Mutations in a helical minibinder against ribosomal protein uL22

The target was uL22, a protein of the large ribosomal subunit. Its site was a mostly helical surface with a hydrophobic patch bordered by charged side chains. All structures and binding effects described here were predicted by computation, and none was measured.

Target sequence: MAEQITSARATAKIVRVAPRKARLVLDTIRRKSVNEAYAILKFLPNTSTEDIYKVLNSAVANAENNFSLDREDLIVKEAFANEGPTLKRFRPRAKGSASPINKRTSHITIVVAEKEAK

Starting binder sequence: SEEKYLKYKKRFIKLYNEYYGDNTSEKSLEEIAEEIREVVEKIMEEIEDEDDLELLLILIKVSMDYYYYIKEKRKQ

A model of the two together, with the target as the first chain:
Amino acid sequence: MAEQITSARATAKIVRVAPRKARLVLDTIRRKSVNEAYAILKFLPNTSTEDIYKVLNSAVANAENNFSLDREDLIVKEAFANEGPTLKRFRPRAKGSASPINKRTSHITIVVAEKEAK
Amino acid sequence: SEEKYLKYKKRFIKLYNEYYGDNTSEKSLEEIAEEIREVVEKIMEEIEDEDDLELLLILIKVSMDYYYYIKEKRKQ
Repeated sequence: MAEQITSARATAKIVRVAPRKARLVLDTIRRKSVNEAYAILKFLPNTSTEDIYKVLNSAVANAENNFSLDREDLIVKEAFANEGPTLKRFRPRAKGSASPINKRTSHITIVVAEKEAK
Repeated sequence: SEEKYLKYKKRFIKLYNEYYGDNTSEKSLEEIAEEIREVVEKIMEEIEDEDDLELLLILIKVSMDYYYYIKEKRKQ
């Protein structure tokens, strides 16, 4: 039986970014080395990059701290966003009118794994 | 689109050269990434429609292409 854990993951739930916007960034880091993914996240123009950076950092920390994996050997094996709940908010006004605020959210998951040698 | 990609690539290169010049060979890739981010943020200020996903994708592609162009050039 395989007893070695070679991957780790992290998920951020109900992140206030639309799934389509999050996926633009996630597509750029998928299958990249972790170090390369960090470099990409430094320069990409998207408000969701900070949230995705945090998820990547958590996944890497899990790999290093919980499974003793070496960051230099990690790749981003999976990177995806699932649709989360739509957050409804409004601001009541004296005239009885309300301005609905519908904000899409995402559940962002990043899986890092050791690069397999051939 | 191809036409928009070329437009923003040209704008990006023009601004990057104006702000940072052509001395990228002495900078770390981390410094290059920070400079790319600053130029792209400046271009984003010129855009009126912040929700344009096609334009955002184009700027992402321009940024990626330039970063890897510099990275490949460094292999000398």

The 76-residue binder faced the site with helices 2 and 3. Each design was made from, and compared with, the best one so far, called the reference. Mutations were carried forward only where stated.

The first design introduced E41N in helix 2, where the glutamate had no steady target contact. The model expected binding to hold. The asparagine made no lasting contact either, which probably explains the similarity.

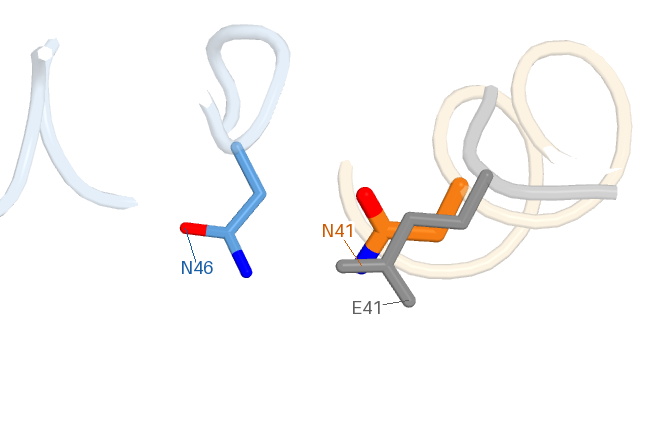
E41N near target N46, with the old side chain gray, the new one orange and target residues blue. Dashes in these pictures mark polar contacts in a single prediction; the discussion ignores those that don't recur across predictions.

L53N replaced a helix 3 leucine that packed against target R20 and K21. With this mutation, the predicted complex was far weaker. The binder could not be placed confidently, suggesting that a small polar amide could not replace leucine against the aliphatic stems of those basic residues.

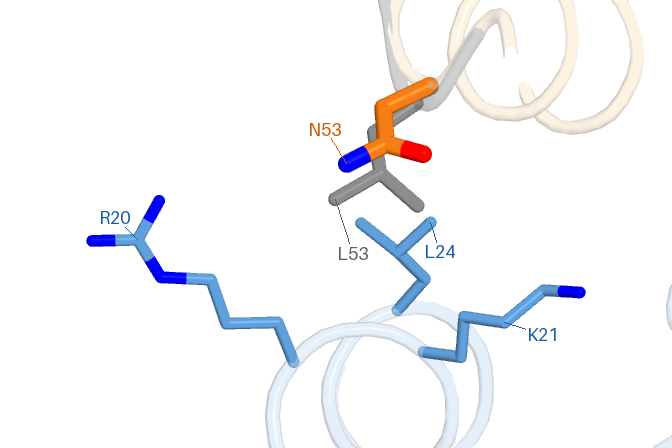
L53N laid onto the earlier design's pose, with target R20, K21 and L24.

K71R changed a helix 3 lysine that formed a salt bridge with target E36. This design was predicted to bind much like the reference. Arginine kept the bridge, so either positive side chain appeared adequate.

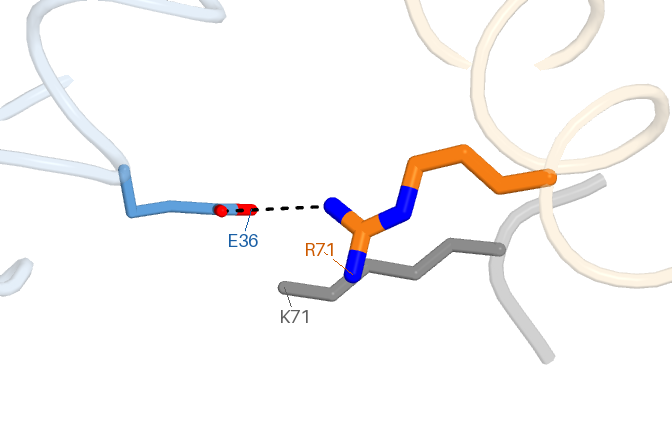
K71R with target E36.

R37A and Y67F were tried together. Binder R37 in helix 2 had rested on target K42 and F43, and Y67 in helix 3 on F43. The pair made little difference to computed binding. A37 still touched F43, binder F67 met target A39 and F43, and binder A33 also reached A39, while binder E30 lost its salt bridge to target K42. Gains and losses may have balanced.

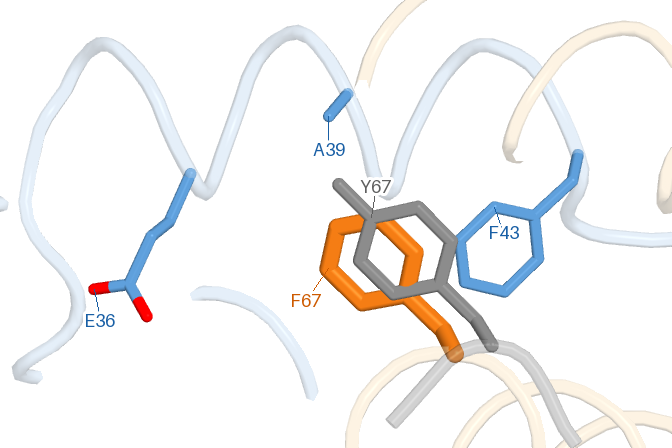
Y67F with target E36, A39 and F43.

The next design combined V40N in helix 2, where valine touched target P45, with L57A in helix 3, where leucine touched target L24. The prediction was favorable, and this became the reference. Both contacts persisted, and N40 added a hydrogen bond to the backbone of target F43, although binder E34 lost its salt bridge to target K42. The new bond plausibly helped, but neither mutation was tested alone.

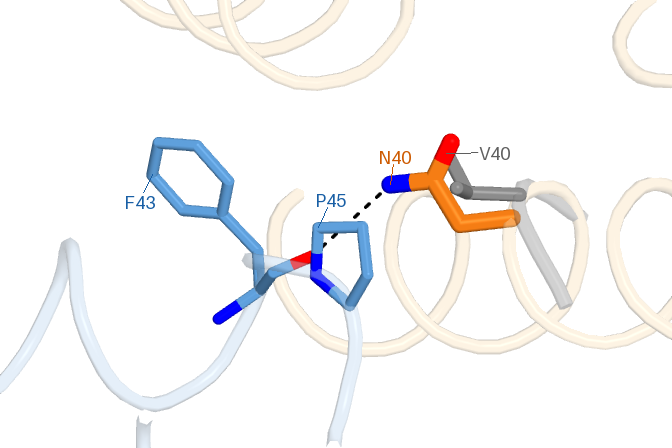
V40N with target F43 and P45.

S63F altered a helix 3 serine lying against target F43. The model indicated a greatly weakened interface. No reliable binding arrangement emerged, perhaps because a phenyl ring could not fit in the space that serine occupied.

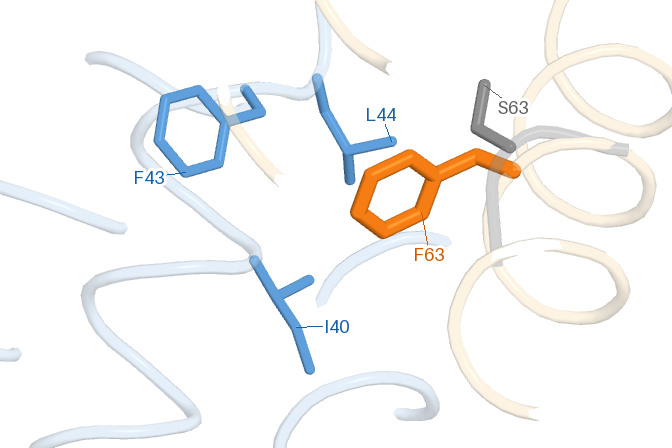
S63F with target I40, F43 and L44.

L56T replaced a helix 3 leucine that contacted target K21, L24 and P45. Binding was expected to stay about level. The shorter threonine reached only L24, suggesting that the other contacts were dispensable at this position.

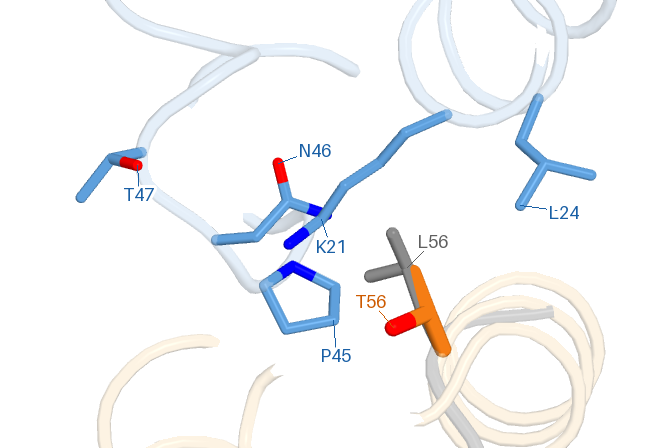
L56T with target K21, L24, P45, N46 and T47.

N40K exchanged the binder asparagine that hydrogen-bonded to the backbone of target F43 and touched P45. When it was introduced, the modelled complex was much weaker. Lysine kept the P45 contact but lost the hydrogen bond, supporting the inference that a short amide suited this stretch of target backbone.

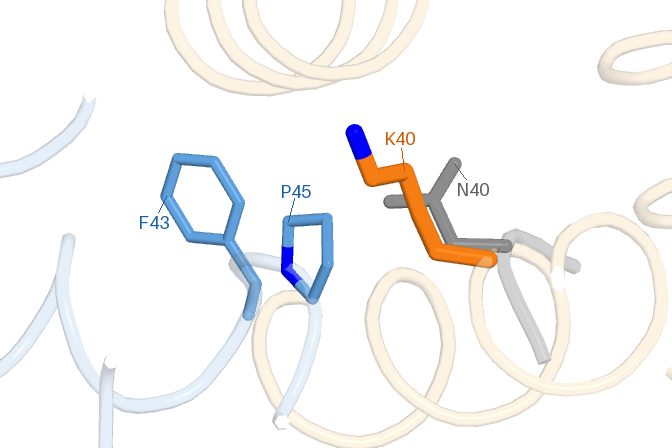
N40K with target F43 and P45.

I36M changed a helix 2 isoleucine that packed against target F43. This design was predicted to bind more tightly and became the reference. Methionine retained the F43 contact, and binder R37 gained packing against target K42. The flexible, unbranched side chain may have fitted the aromatic ring better.

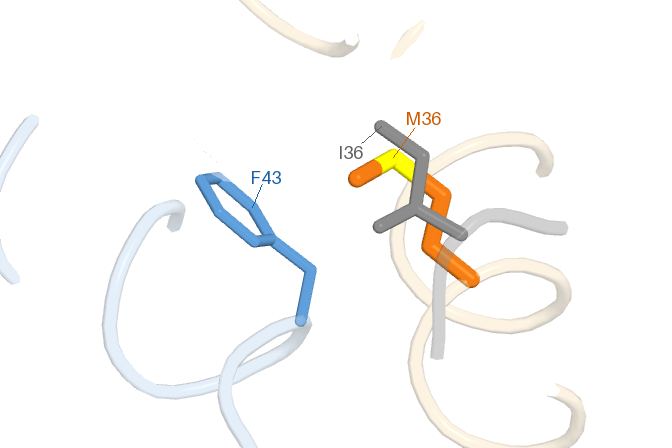
I36M with target F43.

A33G and K71F were introduced together. Binder A33 in helix 2 had touched target K42 and F43, while K71 paired with target E36. The combination sharply impaired computed binding. Neither new residue held a target contact, and the binder shifted. Despite new contacts, including a salt bridge from binder E50 to target R20, binder M36 left F43, and binder E30 and E34 lost interactions with K42. Glycine may have loosened the helix, and phenylalanine removed a charge pair, but their effects could not be separated.

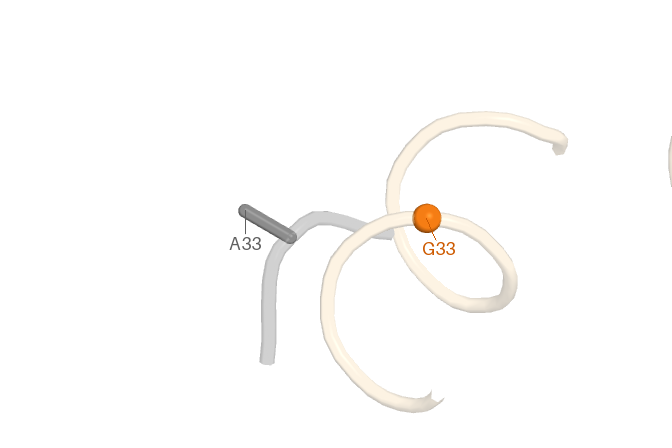
A33G, with the old binder laid onto the new pose.

E34W replaced a helix 2 glutamate that, in the current reference, again formed a salt bridge with target K42 and packed against it. The predicted effect was neutral. Tryptophan made no steady contact, so the bridge appeared to be expendable.

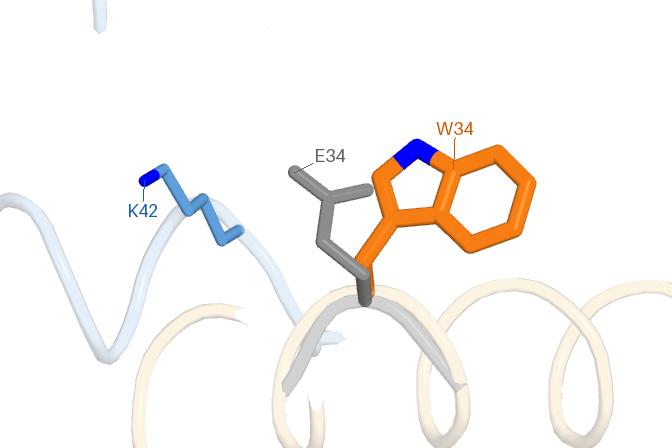
E34W with target K42.

E50L changed a binder loop residue whose backbone hydrogen-bonded to target K21. According to the model, the interface weakened greatly. That bond survived, but the binder moved: its Y66 and Y67 gained packing, while its A33 left target K42 and F43 and its E30 lost the bridge to K42. Removing a negative charge near target R20 and K21 may have contributed, though the local contacts did not explain the shift.

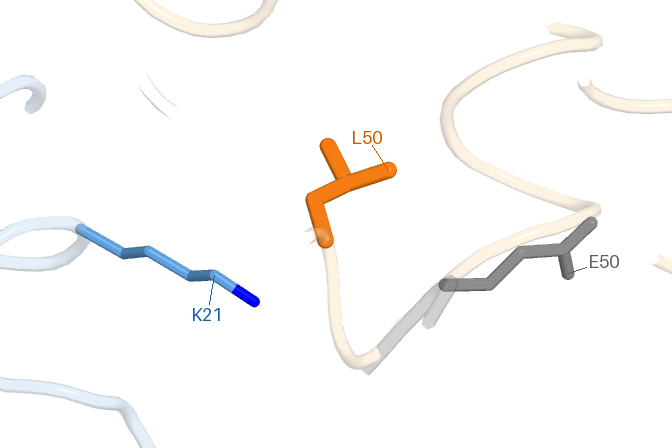
E50L with target K21, the old binder laid onto the new pose.

N40L and E41S altered neighbors in helix 2. Binder N40 had engaged the backbone of target F43 and touched P45, whereas E41 had no steady partner. The model expected binding to fall steeply. Neither replacement maintained a target contact. Binder R37 now bonded to the F43 backbone, and Y66 and Y67 gained packing, but binder A33 and E30 lost their contacts. Given the earlier single mutations at these positions, loss of the asparagine was the likelier cause, although this design did not isolate it.

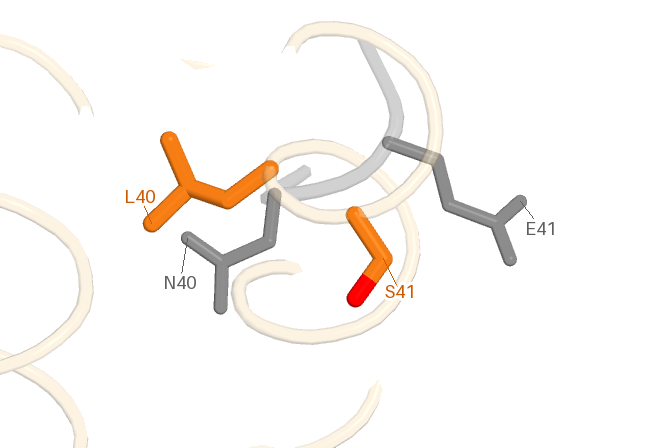
N40L and E41S, with the old binder laid onto the new pose.

E34K returned to the binder glutamate paired with target K42. With lysine there, the predicted complex was far weaker. K34 had no steady target contact. Because tryptophan had given up the same bridge without evident cost, repulsion from K42 was a more plausible cause than the missing bridge.

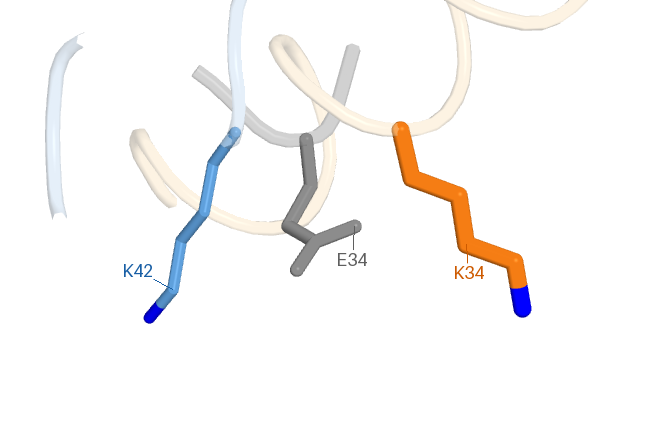
E34K with target K42.

M64F replaced a helix 3 methionine lying against target T28, I40, F43 and L44. This design was predicted to bind more loosely. Phenylalanine touched only target T28 and K32, suggesting that the rigid ring could not follow methionine into the hydrophobic patch.

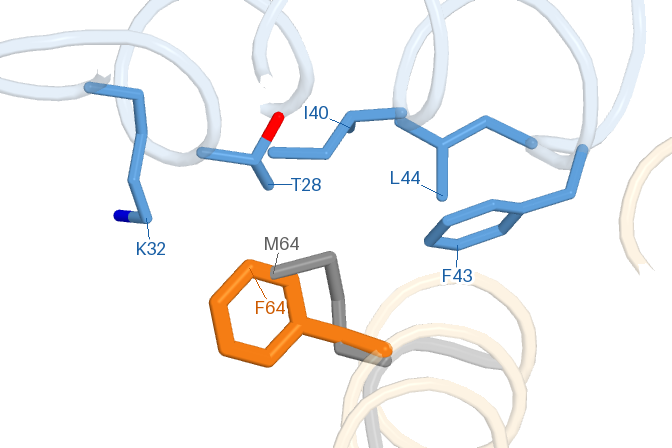
M64F with target T28, K32, I40, F43 and L44.

D52E lengthened a helix 3 aspartate that had no steady target contact. The mutation improved computed binding and was kept. E52 formed a salt bridge with target K21, probably through its longer reach, while binder D51 lost its own. Binder R37 gained packing against target N46, and binder E41 touched target P45 and hydrogen-bonded to the N46 backbone, although binder M64 left target L44.

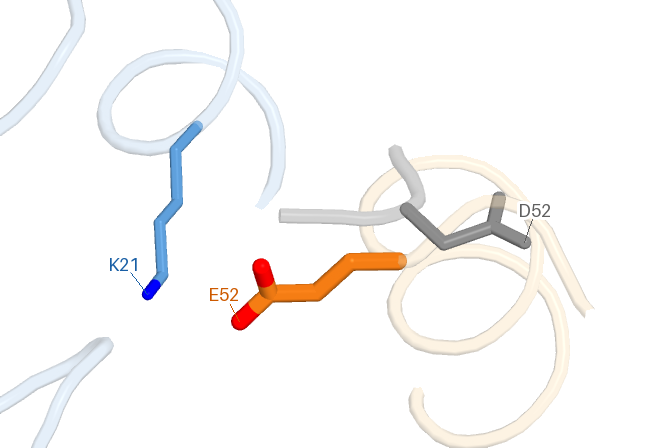
D52E with target K21.

This last design, carrying I36M, V40N, D52E and L57A, was the best overall. It was predicted to bind far better than the starting binder, and its interface was modelled with confidence.

Final binder sequence: SEEKYLKYKKRFIKLYNEYYGDNTSEKSLEEIAEEMREVNEKIMEEIEDEDELELLAILIKVSMDYYYYIKEKRKQ

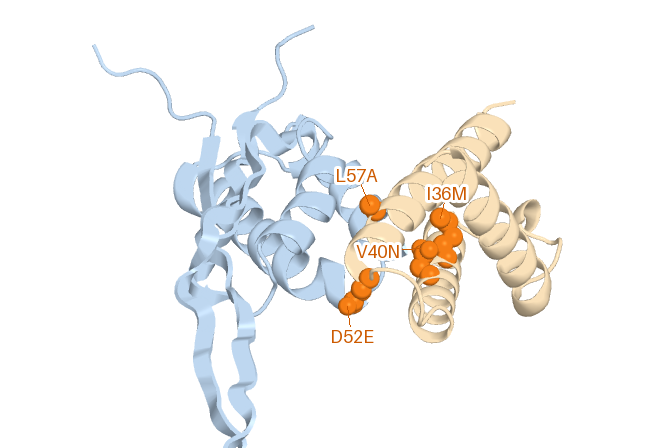
The final complex, with the target pale blue, the binder pale orange and side chains that differ from the start as orange spheres.

Overall, the predictions favored a binder that enclosed target F43 with flexible methionines at positions 36 and 64, small residues at 33 and 63, and an aromatic ring at 67. They also favored asparagine at binder position 40 to bond with the target backbone, and leucine at 53 against target R20, K21 and L24. Binder I60 covered target L24 and L44 but was never varied. At the edges, glutamates at binder positions 50 and 52 suited the region around target K21, and lysine or arginine served equally at 71. The predictions disfavored phenylalanine at binder positions 63 and 64, a small polar residue at 53, lysine at 40, leucine at 50, and a positive charge at 34 facing target K42.